# Nanobody mutants against a 4-oxalocrotonate tautomerase domain-containing protein

Target, a 4-oxalocrotonate tautomerase domain-containing protein from Actinomycetes (possibly one domain of it): MPHVTVHLCEDLLDDDSSRAIIHHLTEAVAGVAGGWARPLVVVELFGVPRAHWGLGGTPAVEHVANVTLAVRDRAFDDSVIPDAAARFIAAITDGMLAALGEGIRKNLNVLTLGVPSGRSGVGGEVATWDSTTPSPVP

Starting nanobody: QVQLVESGGGLVQAGGSLRLSCAASGFTSHILVMAWFRRAPGKEREFVAAIRVSDGALFYTDSVKGRFTISRDHAKNTVSLQMNSLRPEDTAVYYCATIDSLKDHFYWGQGTRVTVSA

Structure prediction before any mutation:
């Protein structure tokens, strides 16, 4: 199911911003994937001290954030979700800016990953699907 | 194999109530949600309500909040949708659905028709 991992400067995180990020990223992913996904969106937040955030060999001096979305690779099939990658990147970007303000835009990176059939598991069991069956579940 | 059978649809006047039920069999530990969807004439299937199996958390689309209640009877593996204060725009075929964490598709019931007359 949709899994969102956020690494960001730790001084951007407090009780209010963490709740806002979780809310807005959940809504961003569900808005693209469909309302059925909302109960299943996982958002994990990791605060990173600026001294631990390297850019070009030196610690970062500006606020930075990286967001990685992992979904099943069929989400990127146009027949399942038209233009999914662009829509996820736009929605996630808008969600992060709504939570943290416009100032992080230039240092906000978003990565979308499609997980192939047979490359994820639950409780030691492998999740599989085939490309010949219509699927509404990204 | 998961099998879903809906019941409880019918004709009701606006402001009335109906209770839909879904009998589920073949449940596994991998079922993530039990949900209701609906399809109005000429429209795509839309999400209505869900229960997350792991903790019982409830989710609703905005247009039904406060009017519809989803519930689950763990002992009977049934999920129900209590629909109160019904409106003509609630007219649709209602489908019970589940998602398995190991599969890439919903399991669907056959649907039950709900008609709300003015």
């Amino acid at each position: 199911m949709p899994h969102v991992t956020v690494h960001l400067c730790e001084d951007l995180l407090d009780d209010d911003s963490s709740r806002a990020i979780i809310h807005h990223l959940t809504e961003a992913v569900a808005g693209v994937a469909g309302g059925w996904a909302r109960p299943l969106v996982v958002v994990e937040l990791f605060g990173v001290p600026r001294a631990h955030w390297g850019l070009g060999g030196t610690p970062a001096v500006e606020h930075v954030a990286n967001v990685t979305l992992a979904v099943r690779d069929r989400a990127f099939d146009d027949s399942v979700i038209p233009d999914a990658a662009a829509r996820f990147i736009a929605a996630i970007t808008d969600g992060m800016l709504a939570a943290l303000g416009e100032g992080i835009r230039k240092n906000l990176n978003v990565l979308t990953l499609g997980v192939p059939s047979g490359r994820s598991g639950v409780g030691g069991e492998v999740a599989t699907w085939d490309s010949t069956t219509p699927s509404p579940v990204p | 194999q998961v099998q879903l059978v809906e019941s409880g649809g019918g004709l009701v006047q606006a402001g009335g109530s109906l209770r839909l039920s879904c009998a589920a069999s073949g449940f596994t530990s991998h079922i993530l949600v039990m949900a209701w969807f609906r399809r109005a004439p000429g429209k795509e299937r839309e999400f209505v309500a869900a229960i997350r199996v792991s903790d019982g958390a409830l989710f609703y689309t905005d247009s039904v909040k406060g009017r519809f209640t989803i519930s689950r009877d763990h002992a009977k593996n049934t999920v129900s949708l209590q629909m109160n204060s019904l409106r003509p725009e609630d007219t649709a075929v209602y489908y019970c659905a589940t998602i398995d964490s190991l599969k890439d598709h919903f399991y669907w019931g056959q649907g039950t028709r709900v008609t709300v007359s003015a």

At the site, target Trp36, Pro39 and Leu40 formed a nonpolar patch, covered by binder Leu32, Val33, Phe37, Phe47, Phe59, Ile99 and Phe106. The binder's CDR3 loop also reached target Arg72, Arg74 and the stretch from Glu125 to Trp129. Numbering is sequential along each chain and follows no antibody scheme.

All structures and outcomes here came from model predictions, not experiments. Each mutant was made from the current lead, initially the starting nanobody, and compared with it.

## 1. Leu102 to Tyr

Owing to the mutation of Leu102 to Tyr in CDR3, the modelled complex weakened. Leucine had rested against target Glu125 and Ala127, with its backbone hydrogen-bonded to that of target Thr128. The mutant could not be placed reliably, so crowding by the larger ring is only a possible cause. Leu102 stayed.

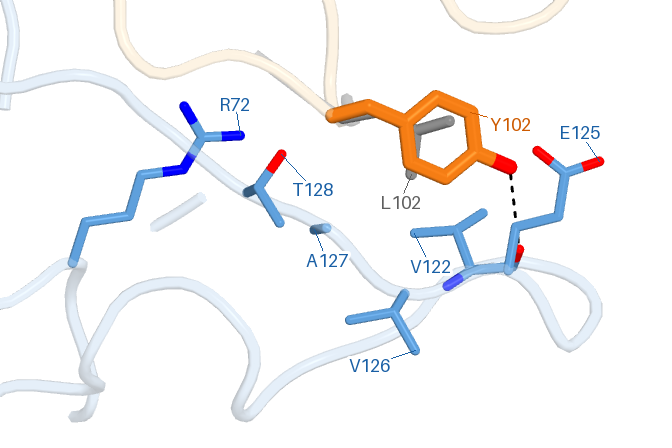
Leu102 to Tyr near target Glu125, Ala127 and Thr128, with the old side chain gray, the new one orange and target residues blue. Only one of the repeated predictions is pictured each time, with dashes for its possible hydrogen bonds; only those that persist from model to model count as bonds in the text.

## 2. Ile99 to Tyr

The call for Ile99 to Tyr in CDR3 was that predicted binding went sharply up. Isoleucine had touched only target Trp36. Tyrosine kept that contact, reached target Leu40 and hydrogen-bonded to target Arg72. Nearby, the backbone of binder Asp104 gained a bond to target Arg74, while that of binder Lys103 lost its bond to target Arg72. A ring with a polar tip probably suited this border between nonpolar and charged surfaces. The mutant became the current lead.

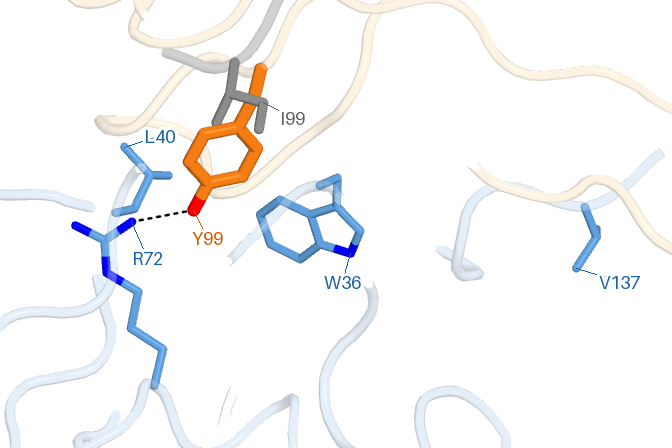
Ile99 to Tyr with target Trp36, Leu40 and Arg72.

## 3. Asp104 to Ile

Of the current lead and the CDR3 mutant Asp104 to Ile, the better predicted binder was the lead, by far. Aspartate had formed salt bridges with target Arg72 and Arg74. Isoleucine lay against target Arg72, Ala127 and Trp129 but could not pair with their charges. Binder Tyr99 also lost its contacts with target Trp36 and Arg72. The new packing apparently could not repay these losses.

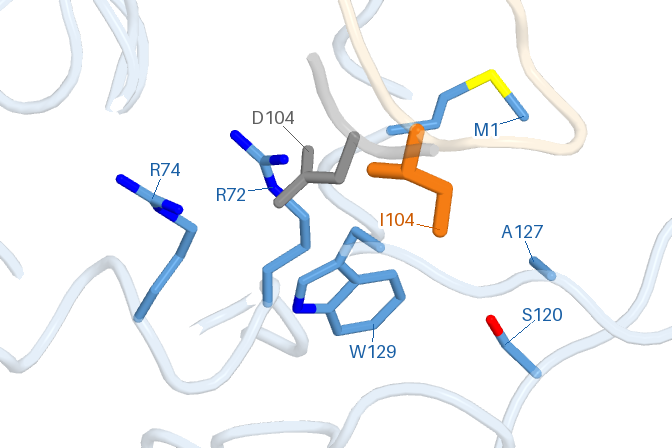
Asp104 to Ile with target Arg72, Arg74, Ala127 and Trp129.

## 4. Phe59 to Gln

The predicted effect of Phe59 to Gln in CDR2 was much weaker binding. Both side chains lay against target Arg38 and Pro39, and glutamine even added a hydrogen bond to that arginine. Elsewhere, binder Asp104 lost its backbone bond to target Arg74. A flexible amide was probably a poor substitute for a flat aromatic face against proline.

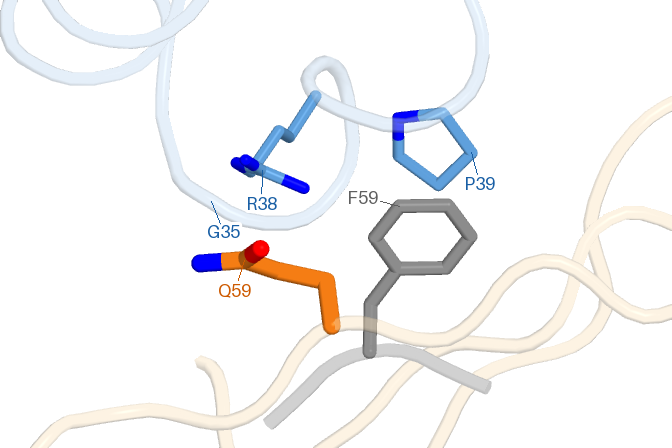
Phe59 to Gln beside target Arg38 and Pro39.

## 5. Asp104 to Trp

With Asp104 to Trp, computed affinity sank far below the current lead's. No dependable bound structure emerged, so the new contacts were unknown. Tryptophan removed the charge that had paired with target Arg72 and Arg74, and its bulk may have added to the cost.

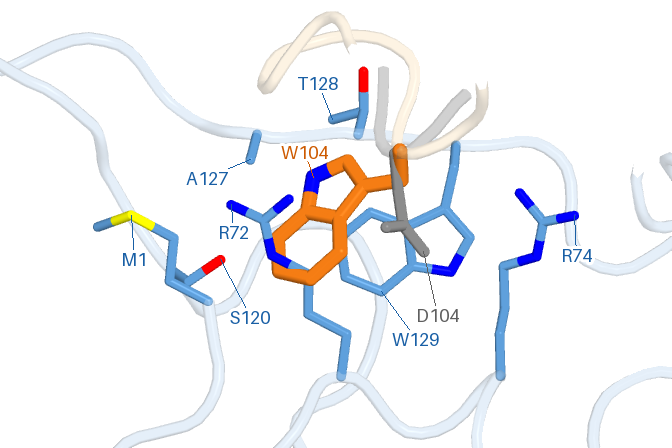
Asp104 to Trp, laid onto the earlier design's pose, with target Arg72, Arg74 and Trp129.

## 6. His105 to Gln

After the mutation of His105 to Gln in CDR3, the modelled complex held about as well as before. Glutamine touched target Thr133 just as histidine had, suggesting that this contact did not need the ring. The lead was unchanged.

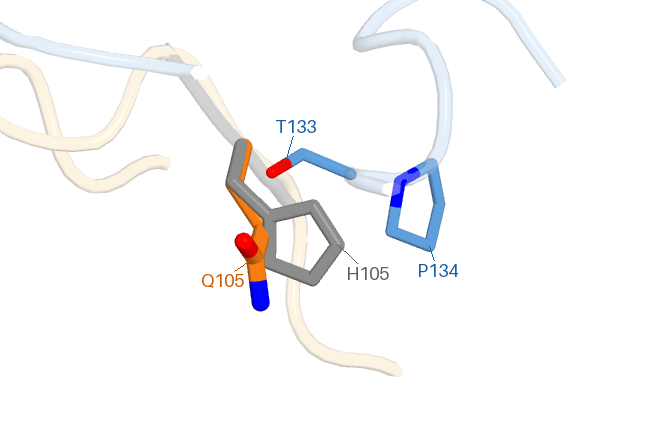
His105 to Gln near target Thr133 and Pro134.

## 7. His30 to Tyr

For His30 to Tyr in CDR1, predicted binding was essentially flat. A hydrogen bond to target Glu125 gave way to packing against target Val122 and Glu125. The trade appeared roughly even, and His30 was retained.

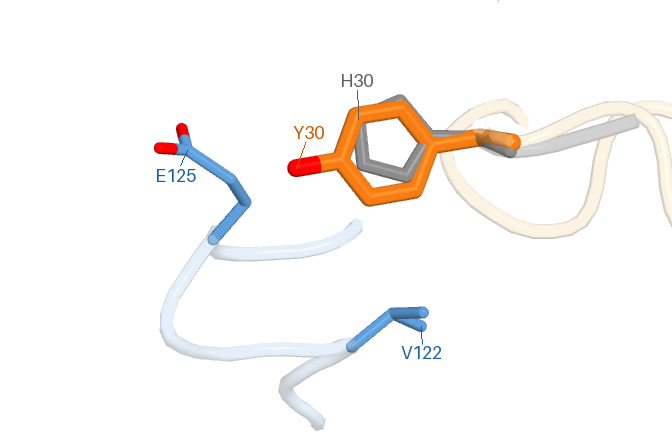
His30 to Tyr with target Val122 and Glu125.

## 8. Phe106 to Asp

Between the current lead and the CDR3 mutant Phe106 to Asp, the prediction strongly favored the lead. Aspartate still touched target Trp36 and Pro136, but it put a charge against nonpolar rings, probably shedding water without gaining a partner. Binder Arg52, Phe59 and Leu102 also lost some packing.

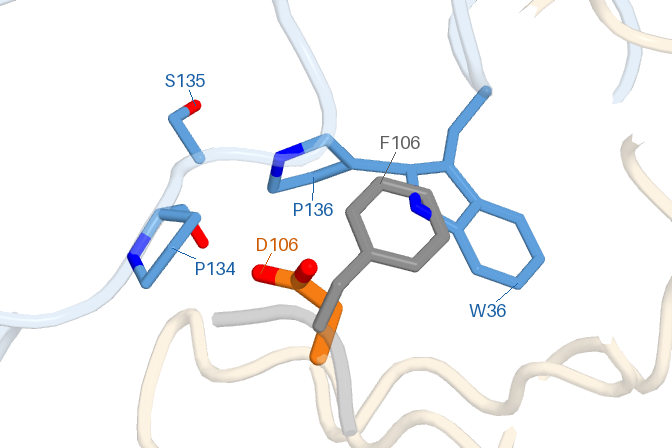
Phe106 to Asp with target Trp36 and Pro136.

## 9. Phe59 to Tyr

The expected effect of Phe59 to Tyr was binding neither clearly stronger nor weaker. Tyrosine preserved the packing against target Arg38 and Pro39. Set beside the glutamine mutant, this suggested that the ring mattered and an added hydroxyl was merely tolerated. Phe59 stayed.

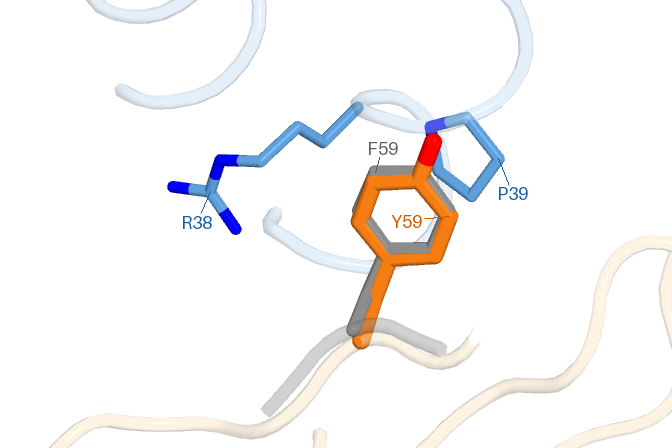
Phe59 to Tyr beside target Arg38 and Pro39.

## 10. Val33 to Met

With Val33 to Met in CDR1, computed affinity stayed about level with the current lead's. The longer side chain kept valine's contact with target Leu40 and extended to target Trp36. Touching more of the patch brought no evident gain, and the mutation was not carried forward.

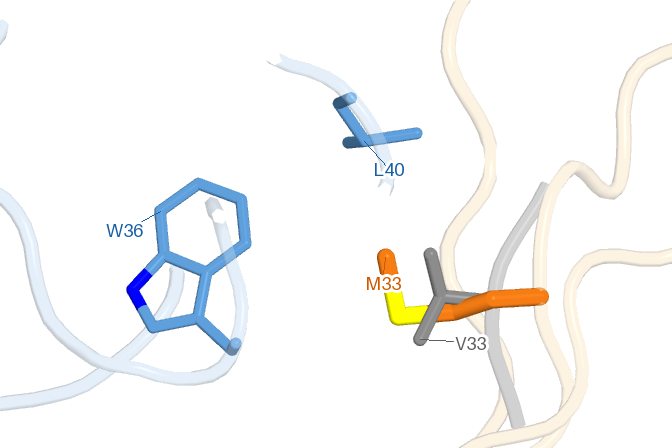
Val33 to Met with target Trp36 and Leu40.

## 11. Ser101 to Ile

Following Ser101 to Ile in CDR3, the modelled complex remained about as stable. The hydrogen bond to target Arg72 came from the backbone and survived. Isoleucine added packing against target Met1 and Val122, perhaps offset by binder Leu32 losing touch with that methionine. Ser101 was kept.

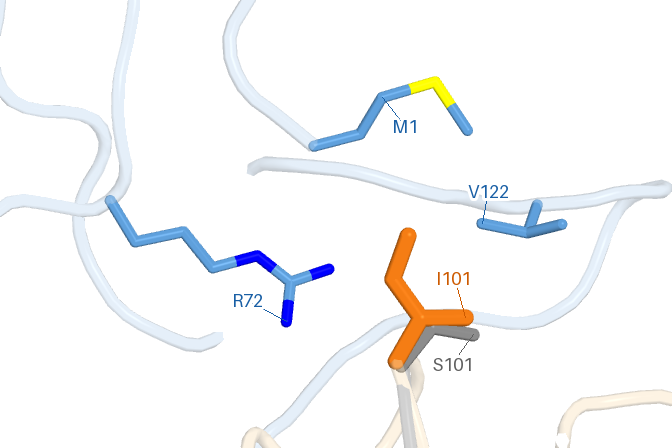
Ser101 to Ile with target Met1, Arg72 and Val122.

## 12. Asp104 to Val

The call for Asp104 to Val was that predicted binding went down. Valine retained the packing against target Arg72 and Trp129 and the backbone bond to target Arg74. The salt bridges disappeared, however, as did the bond from binder Tyr99 to target Arg72. This again pointed to a need for the negative charge.

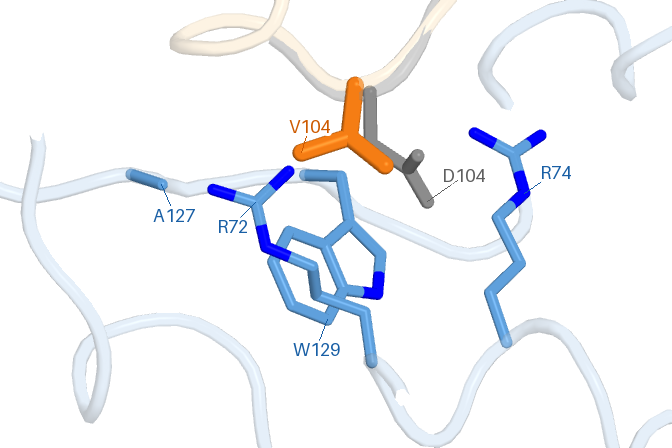
Asp104 to Val with target Arg72, Arg74 and Trp129.

## 13. Phe106 to Met

Of the current lead and the Phe106 to Met mutant, the better predicted binder was the mutant. Methionine touched target Trp36 and Pro136, as phenylalanine had, so the contacts alone did not explain the gain. A flexible chain may have fitted better while remaining nonpolar, unlike aspartate. Met106 joined Tyr99 in the current lead.

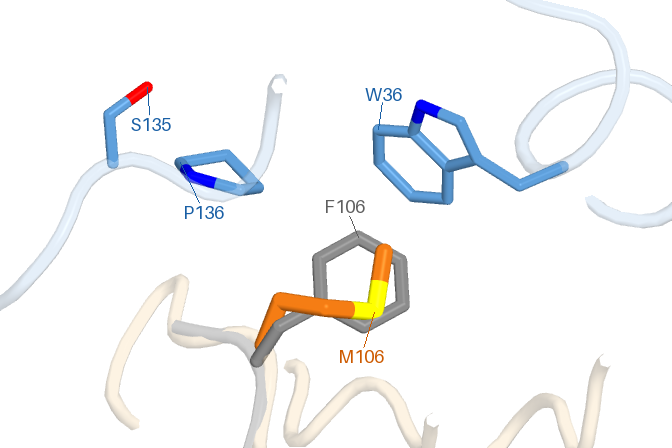
Phe106 to Met with target Trp36 and Pro136.

## 14. His105 to Gly

The predicted effect of His105 to Gly was stronger binding. Histidine had leaned on target Thr133 and Pro134, which glycine only grazed. However, binder Met106 gained a backbone-to-backbone bond with target Pro134, binder Tyr107 settled against the same proline, and binder Glu44 reached target Pro138. Binder Tyr99 and Asp104 lost touch with target Pro136. Glycine may have allowed a backbone fit that histidine and glutamine did not. This mutant became the current lead.

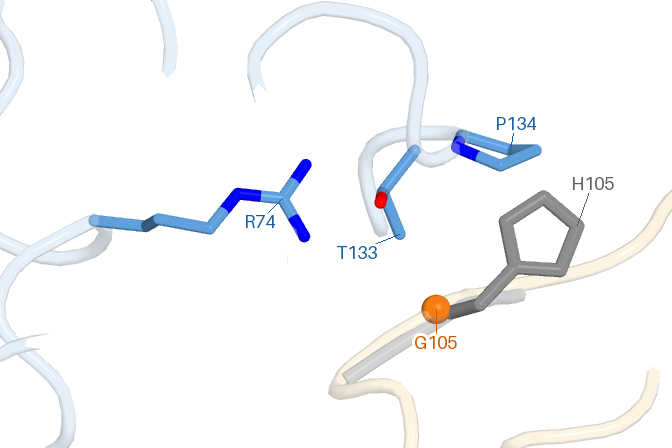
His105 to Gly near target Arg74, Thr133 and Pro134.

## 15. Asp104 to Met

With Asp104 to Met, computed affinity fell far below the current lead's. The mutant's placement was too uncertain to read contacts from. As with the other replacements here, the likely cause was loss of the charge facing target Arg72 and Arg74.

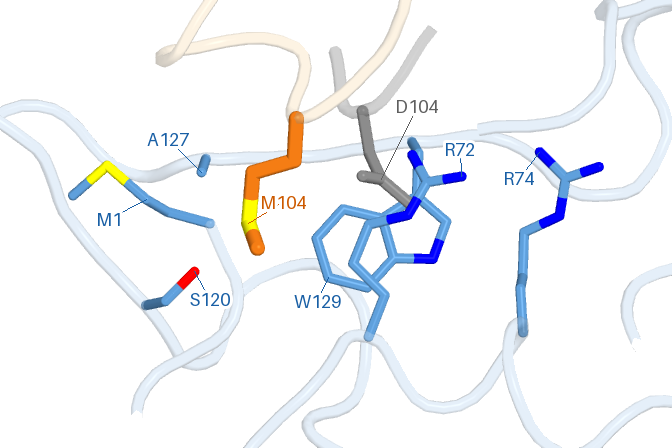
Asp104 to Met with target Arg72, Arg74 and Trp129.

## 16. His30 to Asp

Owing to His30 to Asp, the modelled complex weakened. Aspartate lost the hydrogen bond to target Glu125 and scarcely reached target Val122. Binder Glu44 and Trp108 also lost contacts with the target's C-terminal tail. Tyrosine had given up the same bond harmlessly, so repulsion from the target glutamate, or the lack of replacement packing, seemed the likelier cause.

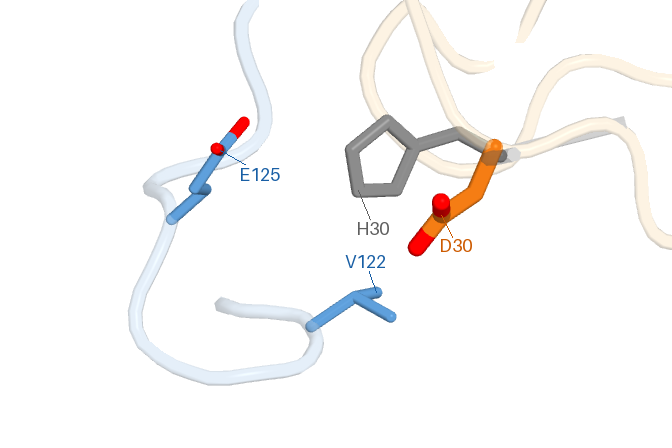
His30 to Asp with target Val122 and Glu125.

## 17. Arg52 to Phe

For Arg52 to Phe in CDR2, predicted binding was sharply down. Arginine had lain against target Pro39 and hydrogen-bonded to its backbone. Phenylalanine's side chain cannot donate such a bond, which may explain the drop, although the mutant gave no trustworthy structure to check.

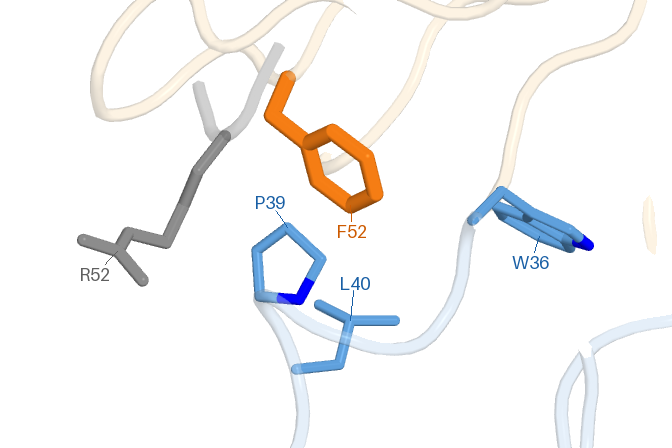
Arg52 to Phe near target Trp36, Pro39 and Leu40.

## What the target wants from a binder

The best design carried Ile99 to Tyr, His105 to Gly and Phe106 to Met, and was predicted to bind far better than the start, with a confidently modelled interface.

Final sequence: QVQLVESGGGLVQAGGSLRLSCAASGFTSHILVMAWFRRAPGKEREFVAAIRVSDGALFYTDSVKGRFTISRDHAKNTVSLQMNSLRPEDTAVYYCATYDSLKDGMYWGQGTRVTVSA

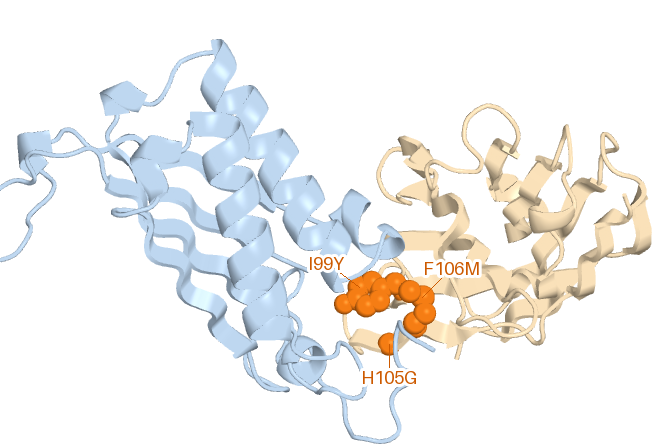
The final complex, with the target pale blue, the binder pale orange and side chains that differ from the start as orange spheres.

In the binder's CDR3, the predictions favored tyrosine at 99 to span target Trp36, Leu40 and Arg72, and aspartate at 104 to pair with target Arg72 and Arg74. Along the target's tail, they preferred glycine at binder position 105 and a flexible nonpolar methionine at 106. Around target Pro39, they favored an aromatic ring at binder position 59 and the hydrogen-bonding arginine at 52.

The binder changes they disfavored were hydrophobic replacements at 104, aspartate at 30 or 106, glutamine at 59, phenylalanine at 52 and tyrosine in place of Leu102. Extra packing at 30, 33 or 101 was tolerated but brought no clear predicted gain.